# Fitting a helical minibinder to a phage endolysin

How can a small helical protein grip a surface made mostly of loops, where charged side chains and backbone groups mingle with a few hydrophobic residues? Every polar group it covers loses water and needs a new partner. This is the problem posed by a site on an endolysin from an unclassified Caudoviricetes phage.

Target sequence: MTLIRKGSRGYDVKIIQEYLTKCGYDTNGVDGIFGGGSDKATRDFQKDFGLGVDGIVGNGTASKLLDIYWTDISDKAEDLPWMQEAFKDYFVSEVKGVKHSPKVLAFWKDAKLGGIKDDETPYCSGAVSAWLERSGIRSQRTAWARNYLNQGVKLEEPKFGAIVVFSRGKGGHVGFVTGVTKDGSQIRVLGANQSDSVNERMFDVNRVLGYRNPHQDSTLPDAPITDSDVTSNNEA

Starting binder: MSELEKLIDQAIAEVKAAKTDDDAVAVLAKYMKLMKGLIKDPDLALILQGMSFEMDKQEIVGELKHLRGEAQQ

Predicted starting complex, target first:
């Protein structure tokens, strides 16, 4: 399980600082360094939303933070139940060694891939399948990421909540679009098995094999512009 | 344990032992030919027919494990 706290550094810290700031909790900057400002913002968020007040961002706090921002503040996920399911698993990670993560095993089970009984198999496609099935949408039910080029309705551009499929050598990677850069060169992706956990990462658009609206009756909103510096670049 | 189940288990082991993705694909192709004659269940046949050589080693293992679970019923 990914955990972020005072002293933590890196891209996940930067992402969490961005969400806290967008929810109205000032982290004293979005710099990828979890300091006193981030700790206070986290504790204030936890208090306001009835979570354990410990200044630690794991699955519980992160899932609530994403849900509040994308569903209640921005409204982009209000009618996108597969995104709401994915948020619940934010920061779920593989268990190192011989232990089996119950949450990763649940991806396989809910994806109708019950023959996979370990967390050693890469699970990006299994998680997408599970999140779709949990939301009542028939998935591809596959460990094969490029099979998601057959899901739902083809899109010509990234939309918020769209499936995006990427090349990765002979295989692929799959997740959901949560943003694009202003120049269109990178896609922000919510996915599993990204640096061994469920999180968000930037991918080069040159790796995109396709975008899909996973559910024909849903209308996907425009992908928001994502910048790395919420406090200095996003005021315009 | 059925002849099909044993064959799928062998395929998984040999794919895991492959050194490259290209070697894993070659192993898959070999076992698909062997399994084709043993599959009578139309649902299993669809899973096998759906497999692609546009997979890496780990994706191949995952799809074979899917097939293995369905073969047990």
């Amino acid at each position: 399980m990914t955990l972020i706290r005072k002293g933590s550094r890196g891209y996940d810290v930067k992402i969490i600082q961005e969400y806290l700031t967008k929810c109205g909790y000032d982290t004293n900057g979005v710099d990828g360094i979890f300091g006193g400002g981030s700790d206070k913002a986290t504790r204030d968020f936890q208090k306001d939303f009835g979570l354990g007040v410990d200044g630690i961002v794991g699955n519980g706090t992160a899932s609530k933070l994403l849900d509040i921002y994308w569903t209640d503040i921005s409204d982009k996920a209000e009618d996108l139940p597969w995104m709401q399911e994915a948020f619940k698993d934010y920061f779920v990670s593989e268990v190192k060694g011989v232990k089996h993560s119950p949450k990763v095993l649940a991806f396989w089970k809910d994806a109708k891939l019950g023959g996979i009984k370990d967390d050693e198999t890469p699970y990006c496609s299994g998680a997408v399948s599970a999140w779709l099935e949990r939301s009542g949408i028939r998935s591809q039910r596959t460990a094969w990421a490029r099979n998601y080029l057959n899901q739902g309705v083809k899109l010509e551009e990234p939309k918020f909540g769209a499936i995006v499929v990427f090349s990765r050598g002979k295989g692929g990677h799959v997740g959901f679009v949560t943003g694009v850069t202003k120049d269109g060169s990178q896609i922000r992706v919510l996915g599993a098995n990204q640096s061994d956990s469920v999180n968000e990462r930037m991918f080069d658009v040159n790796r995109v094999l396709g975008y899909r609206n996973p559910h024909q009756d849903s209308t996907l909103p425009d992908a928001p512009i994502t910048d790395s510096d919420v406090t200095s670049n996003n005021e315009a | 344990m059925s002849e099909l189940e044993k064959l799928i288990d062998q395929a998984i082991a040999e794919v895991k032992a492959a050194k490259t993705d290209d070697d894993a694909v070659a192993v898959l192709a070999k076992y698909m030919k062997l399994m084709k004659g043993l599959i009578k269940d139309p649902d299993l046949a669809l899973i096998l027919q759906g497999m692609s050589f546009e997979m890496d080693k780990q994706e191949i293992v995952g799809e074979l494990k899917h097939l293995r679970g369905e073969a047990q019923q």

All structures and outcomes here are computed predictions, and none has been tested in the laboratory. Each step mutates the running best and is compared with it. The binder has 73 residues, so any residue numbered above 100 belongs to the target.

## Step 1: Glu54Gly

Glu54 lies in the binder's loop between helices 3 and 4. Its contacts are unknown, because the starting design cannot be placed reliably on the target.

Predicted binding is weaker with glycine, so Glu54 stays. The placement remains uncertain, leaving no contacts to explain the result.

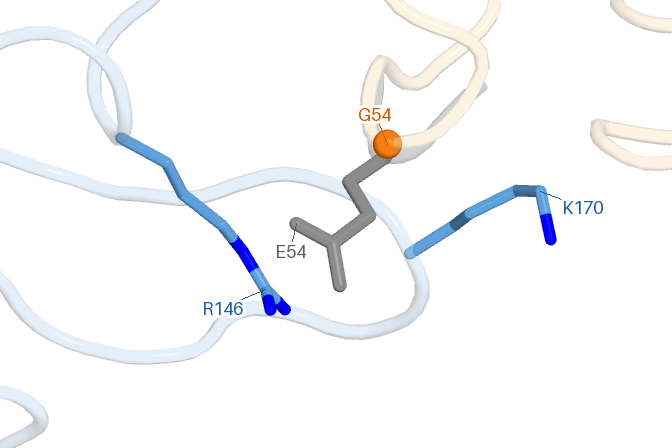
Glu54Gly near target Arg146 and Lys170, with the old side chain in gray, the new in orange and target residues in blue. Throughout, dashed lines are the polar contacts of just the one model drawn; the text follows the consensus of the predictions, so the two can differ.

## Step 2: Val25Thr/Lys65Leu

Helix 2 gains a hydroxyl at position 25, and helix 4 trades a positive charge for a hydrocarbon at 65. Neither original residue has known contacts.

The pair is predicted to be advantageous and becomes the running best, now with a defined pose. Thr25 lies against target Lys170 and hydrogen-bonds to it, while Leu65 rests on Ile116. Both pairings make chemical sense, and either could account for the gain.

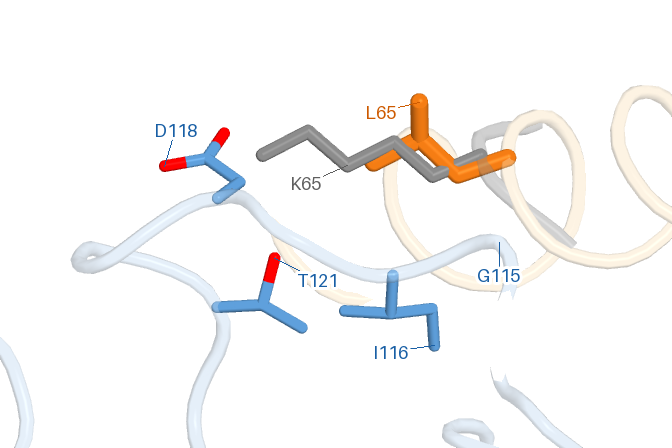
Lys65Leu beside target Gly115, Ile116, Asp118 and Thr121.

## Step 3: Met55Ala

Loop residue Met55 leans on target Trp144 and forms a backbone-to-backbone hydrogen bond with Lys170. Alanine trims its side chain to a methyl group.

The mutation is predicted to be tolerated, with essentially no change, and is not carried forward. Ala55 keeps both interactions, while binder Met51 reaches Trp144 and the Gly50 backbone bonds to target Asn147. The long side chain appears dispensable.

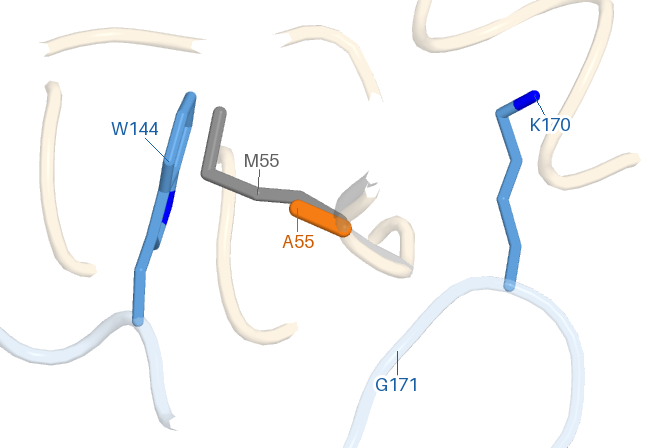
Met55Ala with target Trp144, Lys170 and Gly171.

## Step 4: Met55Gln/Leu65Ala

Met55, against target Trp144, becomes a polar amide, and Leu65, against Ile116, is cut short.

The result is a large predicted loss, and the pair is dropped. No reliable pose remains. Removing hydrophobic contact at two sites may be responsible, although their effects cannot be separated.

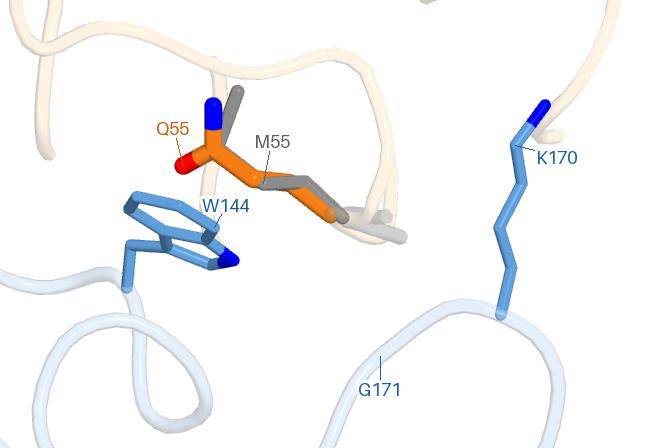
Met55Gln with target Trp144, Lys170 and Gly171.

## Step 5: Asp43Glu/Leu46Asn/Met55Gln/Leu65Lys

Asp43 and Leu46 in helix 3 have no consistent target partners. Met55, on Trp144, again becomes glutamine, and Leu65, on Ile116, reverts to lysine.

The calculation disfavors this set, so the running best stands. The binder's position becomes uncertain. As in step 4, glutamine at 55 and the removal of Leu65 are plausible causes, but neither is isolated.

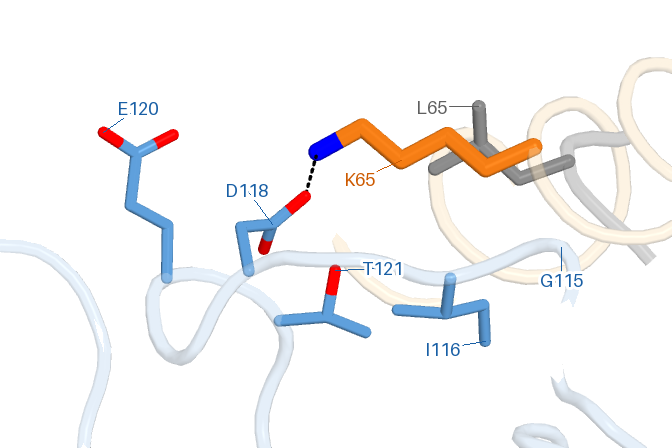
Leu65Lys among target Ile116, Asp118, Glu120 and Thr121.

## Step 6: Thr25Gln/Ile47Leu/Glu54Gln/Glu63Tyr

Thr25 bonds to target Lys170, while Ile47 in helix 3 has no regular partner. Glu54 forms a salt bridge with Arg146 and bonds through its backbone to Trp144. Glu63 in helix 4 hydrogen-bonds to Thr142 and the backbone of Ala143 and Trp144.

Predicted binding is much weaker, and all four mutations are discarded. The pose is unresolved. One possibility is that bulky tyrosine cannot reproduce the hydrogen bonds of the Glu63 carboxylate.

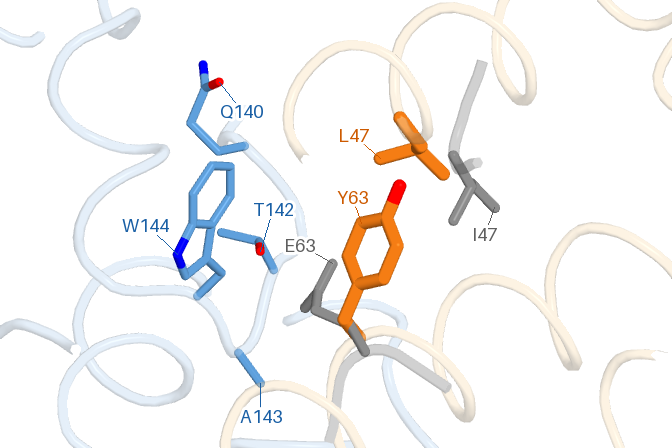
Glu63Tyr and Ile47Leu near target Gln140, Thr142, Ala143 and Trp144.

## Step 7: Asp21Asn/Glu54Gln/Met55Ala/Gln58Phe

Two acids become amides: Asp21 in helix 2, touching target Lys170, and Glu54, paired with Arg146. Met55, on Trp144, shrinks. Gln58 in helix 4, which touches Pro122 and bonds to the Glu120 backbone, becomes aromatic.

Together they bring a predicted gain and are carried forward. Phe58 lies against Glu120 and Pro122, Asn21 and Ala55 preserve their predecessors' contacts, and Gln54 gives up the salt bridge. Binder Leu28, Met51 and Glu59 gain contacts with Trp144, while Thr25 and Asp56 lose some packing. Aromatic rings often sit well on proline, so Phe58 may contribute.

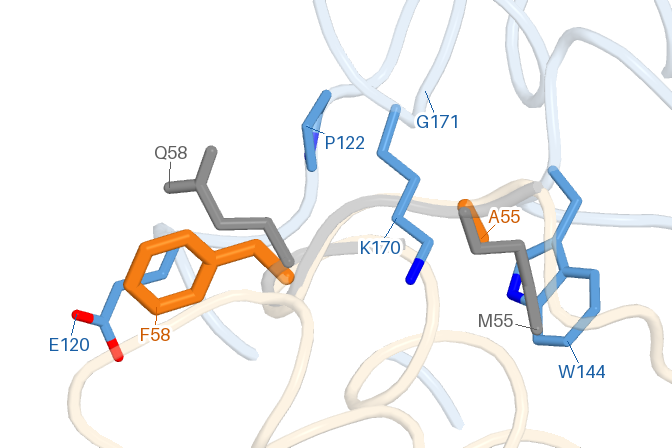
Gln58Phe and Met55Ala with target Glu120, Pro122, Trp144 and Lys170.

## Step 8: Lys6Arg/Phe58Gln

Lys6 in helix 1 makes no lasting contact with the target. Phe58, covering Glu120 and Pro122, returns to glutamine.

This is predicted to be very damaging and is rejected. The binder no longer docks in a dependable way. Since Lys6Arg is conservative and outside the interface, losing the ring is the likelier cause.

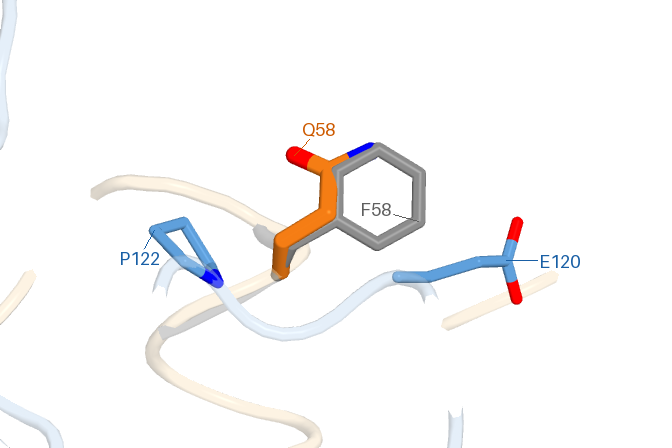
Phe58Gln, overlaid on the earlier pose, beside target Glu120 and Pro122.

## Step 9: Asn21Tyr/Gly62Met

Both positions grow. Asn21 touches target Lys170, and Gly62 in helix 4 just grazes Ile116, Thr121 and Ala143.

A large predicted loss follows, and neither mutation is kept. No clear pose emerges. Glycine may let helix 4 approach more closely than methionine allows, though tyrosine could also interfere.

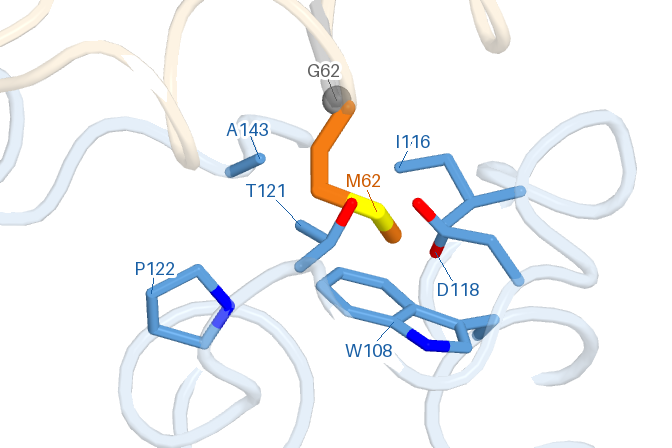
Gly62Met, overlaid on the earlier pose, among target Trp108, Ile116, Thr121 and Ala143.

## Step 10: Phe53Lys

Phe53 ends helix 3 and only brushes target Trp144 and Lys170. Lysine replaces its ring with a flexible, charged chain.

Predicted binding is much stronger, making this the running best. Lys53 itself merely skims Lys170, so its own contacts do not explain the gain. Elsewhere, Ile47 settles on Thr142 and Trp144, and Thr25 regains its packing against Lys170, while Leu28, Ser52 and Ala55 lose theirs against Trp144. The binder may be seating itself differently.

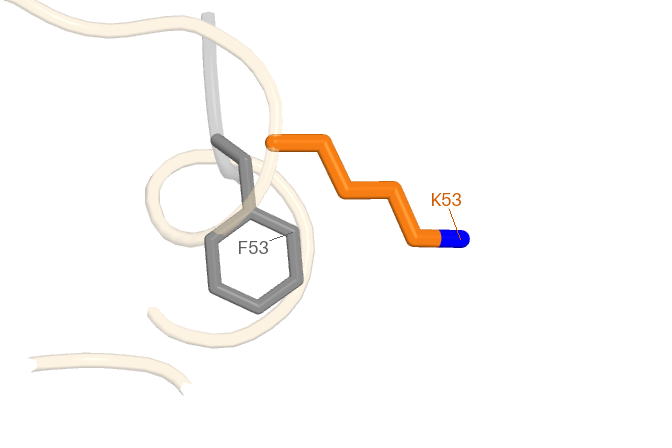
Phe53Lys, with no target residue near enough to be drawn.

## Step 11: Gln54Leu

In the running best, Gln54 lies along target Arg146, hydrogen-bonds to the Lys170 backbone and uses its own backbone to bond with Trp144. Leucine is similar in size but nonpolar.

The calculation strongly disfavors it, and glutamine stays. The variant cannot be placed with confidence, perhaps because leucine's side chain offers no hydrogen bond to the target backbone.

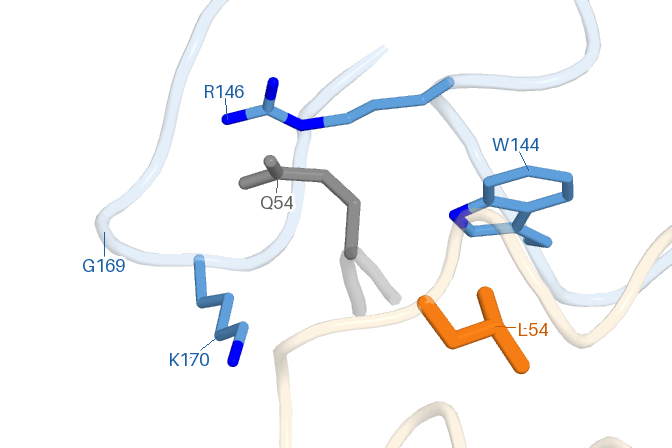
Gln54Leu, overlaid on the earlier pose, with target Trp144, Arg146, Gly169 and Lys170.

## Step 12: Asp22Arg/Thr25Lys/Ala55Leu/Glu63Asp

Three of these residues hold target Lys170: Asp22 in helix 2 by a salt bridge, Thr25 by a hydrogen bond and Ala55 through its backbone. Glu63 bonds to Thr142 and the Ala143 backbone.

The set is predicted to be very harmful and is abandoned. Its pose is undetermined. The new positive charges could repel Lys170, leucine could crowd the loop, and aspartate may fall short of its partners.

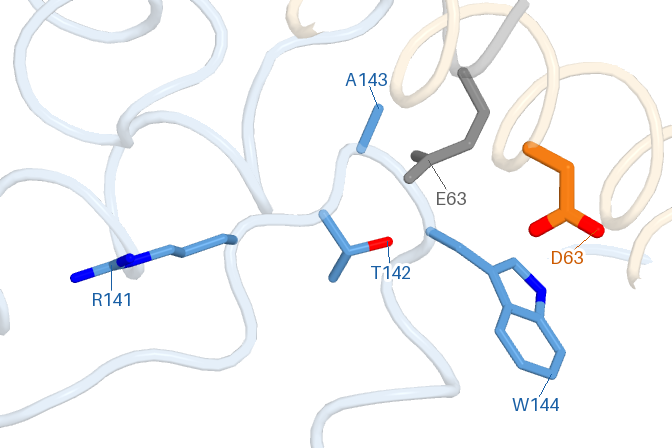
Glu63Asp beside target Arg141, Thr142, Ala143 and Trp144.

## Step 13: Asn21Glu/Gln54Tyr

Asn21, against target Lys170, becomes an acid. Gln54, which contacts Trp144, Arg146 and Lys170, becomes aromatic.

Predicted binding is far weaker, leaving the running best unchanged. Glu21 touches Lys170 without forming a salt bridge, and Tyr54 rests on Arg146 but lacks the hydrogen bonds of Gln54. Thr25 and Ile47 lose packing, while Leu28 and Ala55 return to Trp144 and Gly50 bonds to Asn147. The missing bonds and this partial reversal of step 10 may explain the loss.

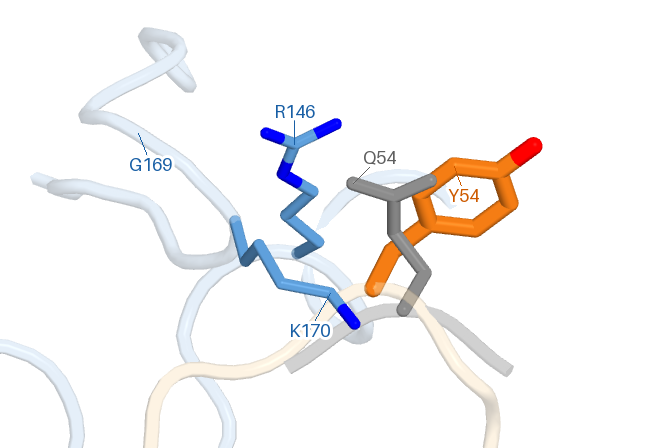
Gln54Tyr with target Arg146, Gly169 and Lys170.

## Step 14: Ala55Ser/Leu65Tyr

Ala55, whose backbone bonds to target Lys170, gains a hydroxyl. Leu65, now against Ile116 and Asp118, becomes a larger aromatic residue.

The predicted loss is large, so both mutations are set aside. No trustworthy pose is found. Tyrosine may be too bulky beside Ile116, or a polar side chain may be unwelcome at 55.

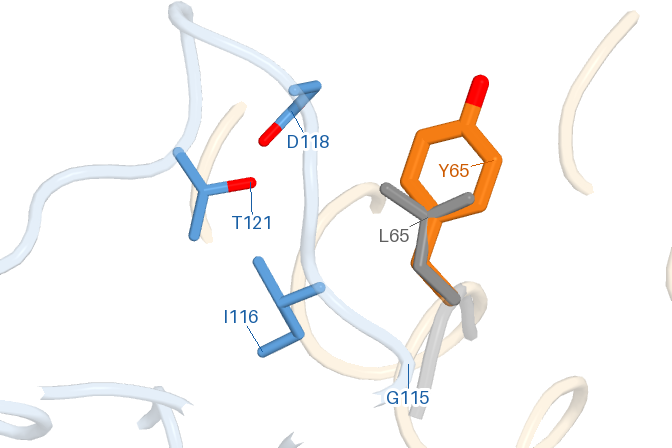
Leu65Tyr, overlaid on the earlier pose, near target Gly115, Ile116, Asp118 and Thr121.

## Step 15: Glu59Ile

Glu59 in helix 4 lies against target Trp144 and hydrogen-bonds to the Ala145 backbone. Isoleucine is branched and nonpolar.

This single mutation is predicted to be highly damaging and is not retained. The binder loses its defined placement. The carboxylate probably satisfies a backbone NH, which isoleucine cannot do.

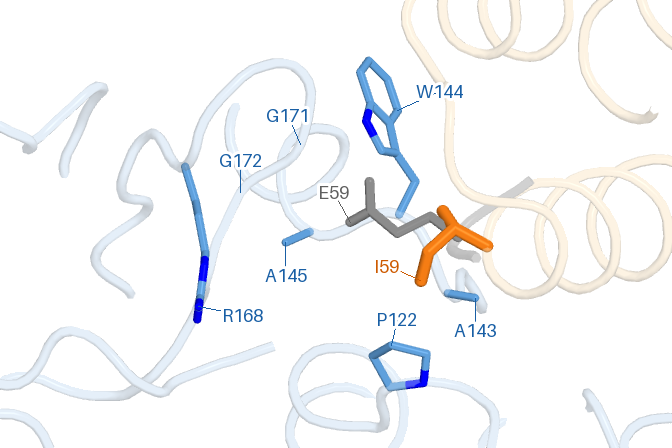
Glu59Ile among target Pro122, Trp144, Ala145 and Arg168.

## Step 16: Ala55Glu

Ala55 pairs its backbone with that of target Lys170. Glutamate adds length and negative charge.

The calculation strongly disfavors the mutation, and alanine remains. The pose becomes uncertain. Because methionine fits here in an earlier design, the cost of desolvating a charge seems a better explanation than size alone.

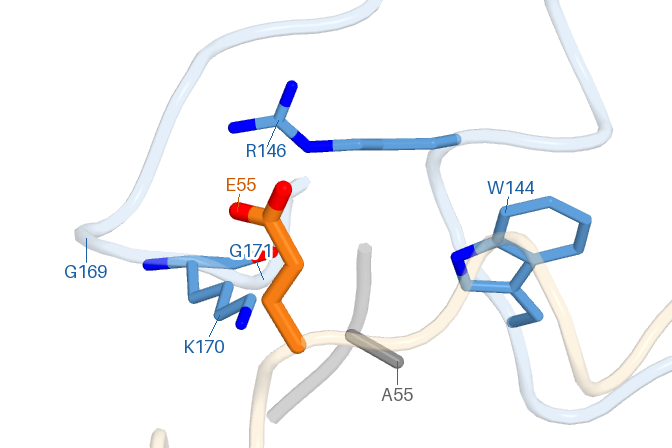
Ala55Glu, overlaid on the earlier pose, with target Trp144, Arg146, Lys170 and Gly171.

## The resulting design

The overall best comes from step 10 and carries Asp21Asn/Val25Thr/Phe53Lys/Glu54Gln/Met55Ala/Gln58Phe/Lys65Leu. Its interface is confidently modelled, and its predicted binding is much stronger than that of the starting design.

Final binder: MSELEKLIDQAIAEVKAAKTNDDATAVLAKYMKLMKGLIKDPDLALILQGMSKQADKFEIVGELLHLRGEAQQ

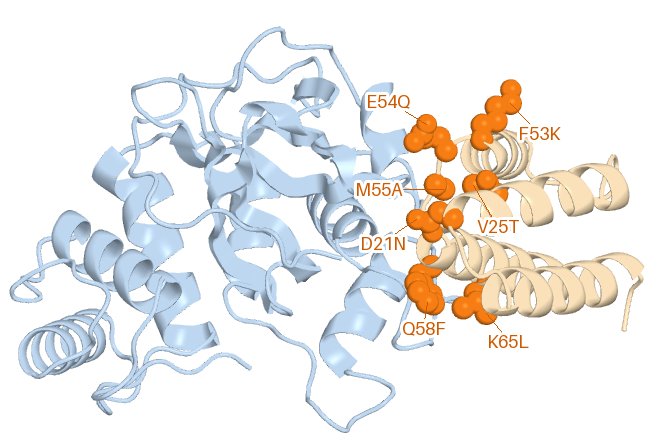
The whole final complex, with the target in pale blue, the binder in pale orange and side chains that differ from the start as orange spheres.

## What this target wants from a binder

The predictions favor polar side chains that bond to the target's backbone: Gln54 to Lys170, Glu59 to Ala145 and Glu63 to Ala143. Single mutations support the first two, whereas Glu63 changes only in combinations. Binder Asp22 and Thr25 offer a charge partner and a hydrogen bond to target Lys170, and Asp56 pairs with Arg168.

The favored hydrophobic contacts are an aromatic ring at 58 on target Pro122, leucine at 65 on Ile116, and Ile47 and Met51 on Trp144. Position 55 accepts alanine or methionine. At 53, on the edge of the interface, lysine is much preferred to phenylalanine.

The clearest things to avoid, by these calculations, are hydrophobic replacements at 54 or 59 and an acid at 55. Combined mutations also argue, less firmly, against bulk at 62, replacing Glu63 or Leu65, and positive charges at 22 and 25.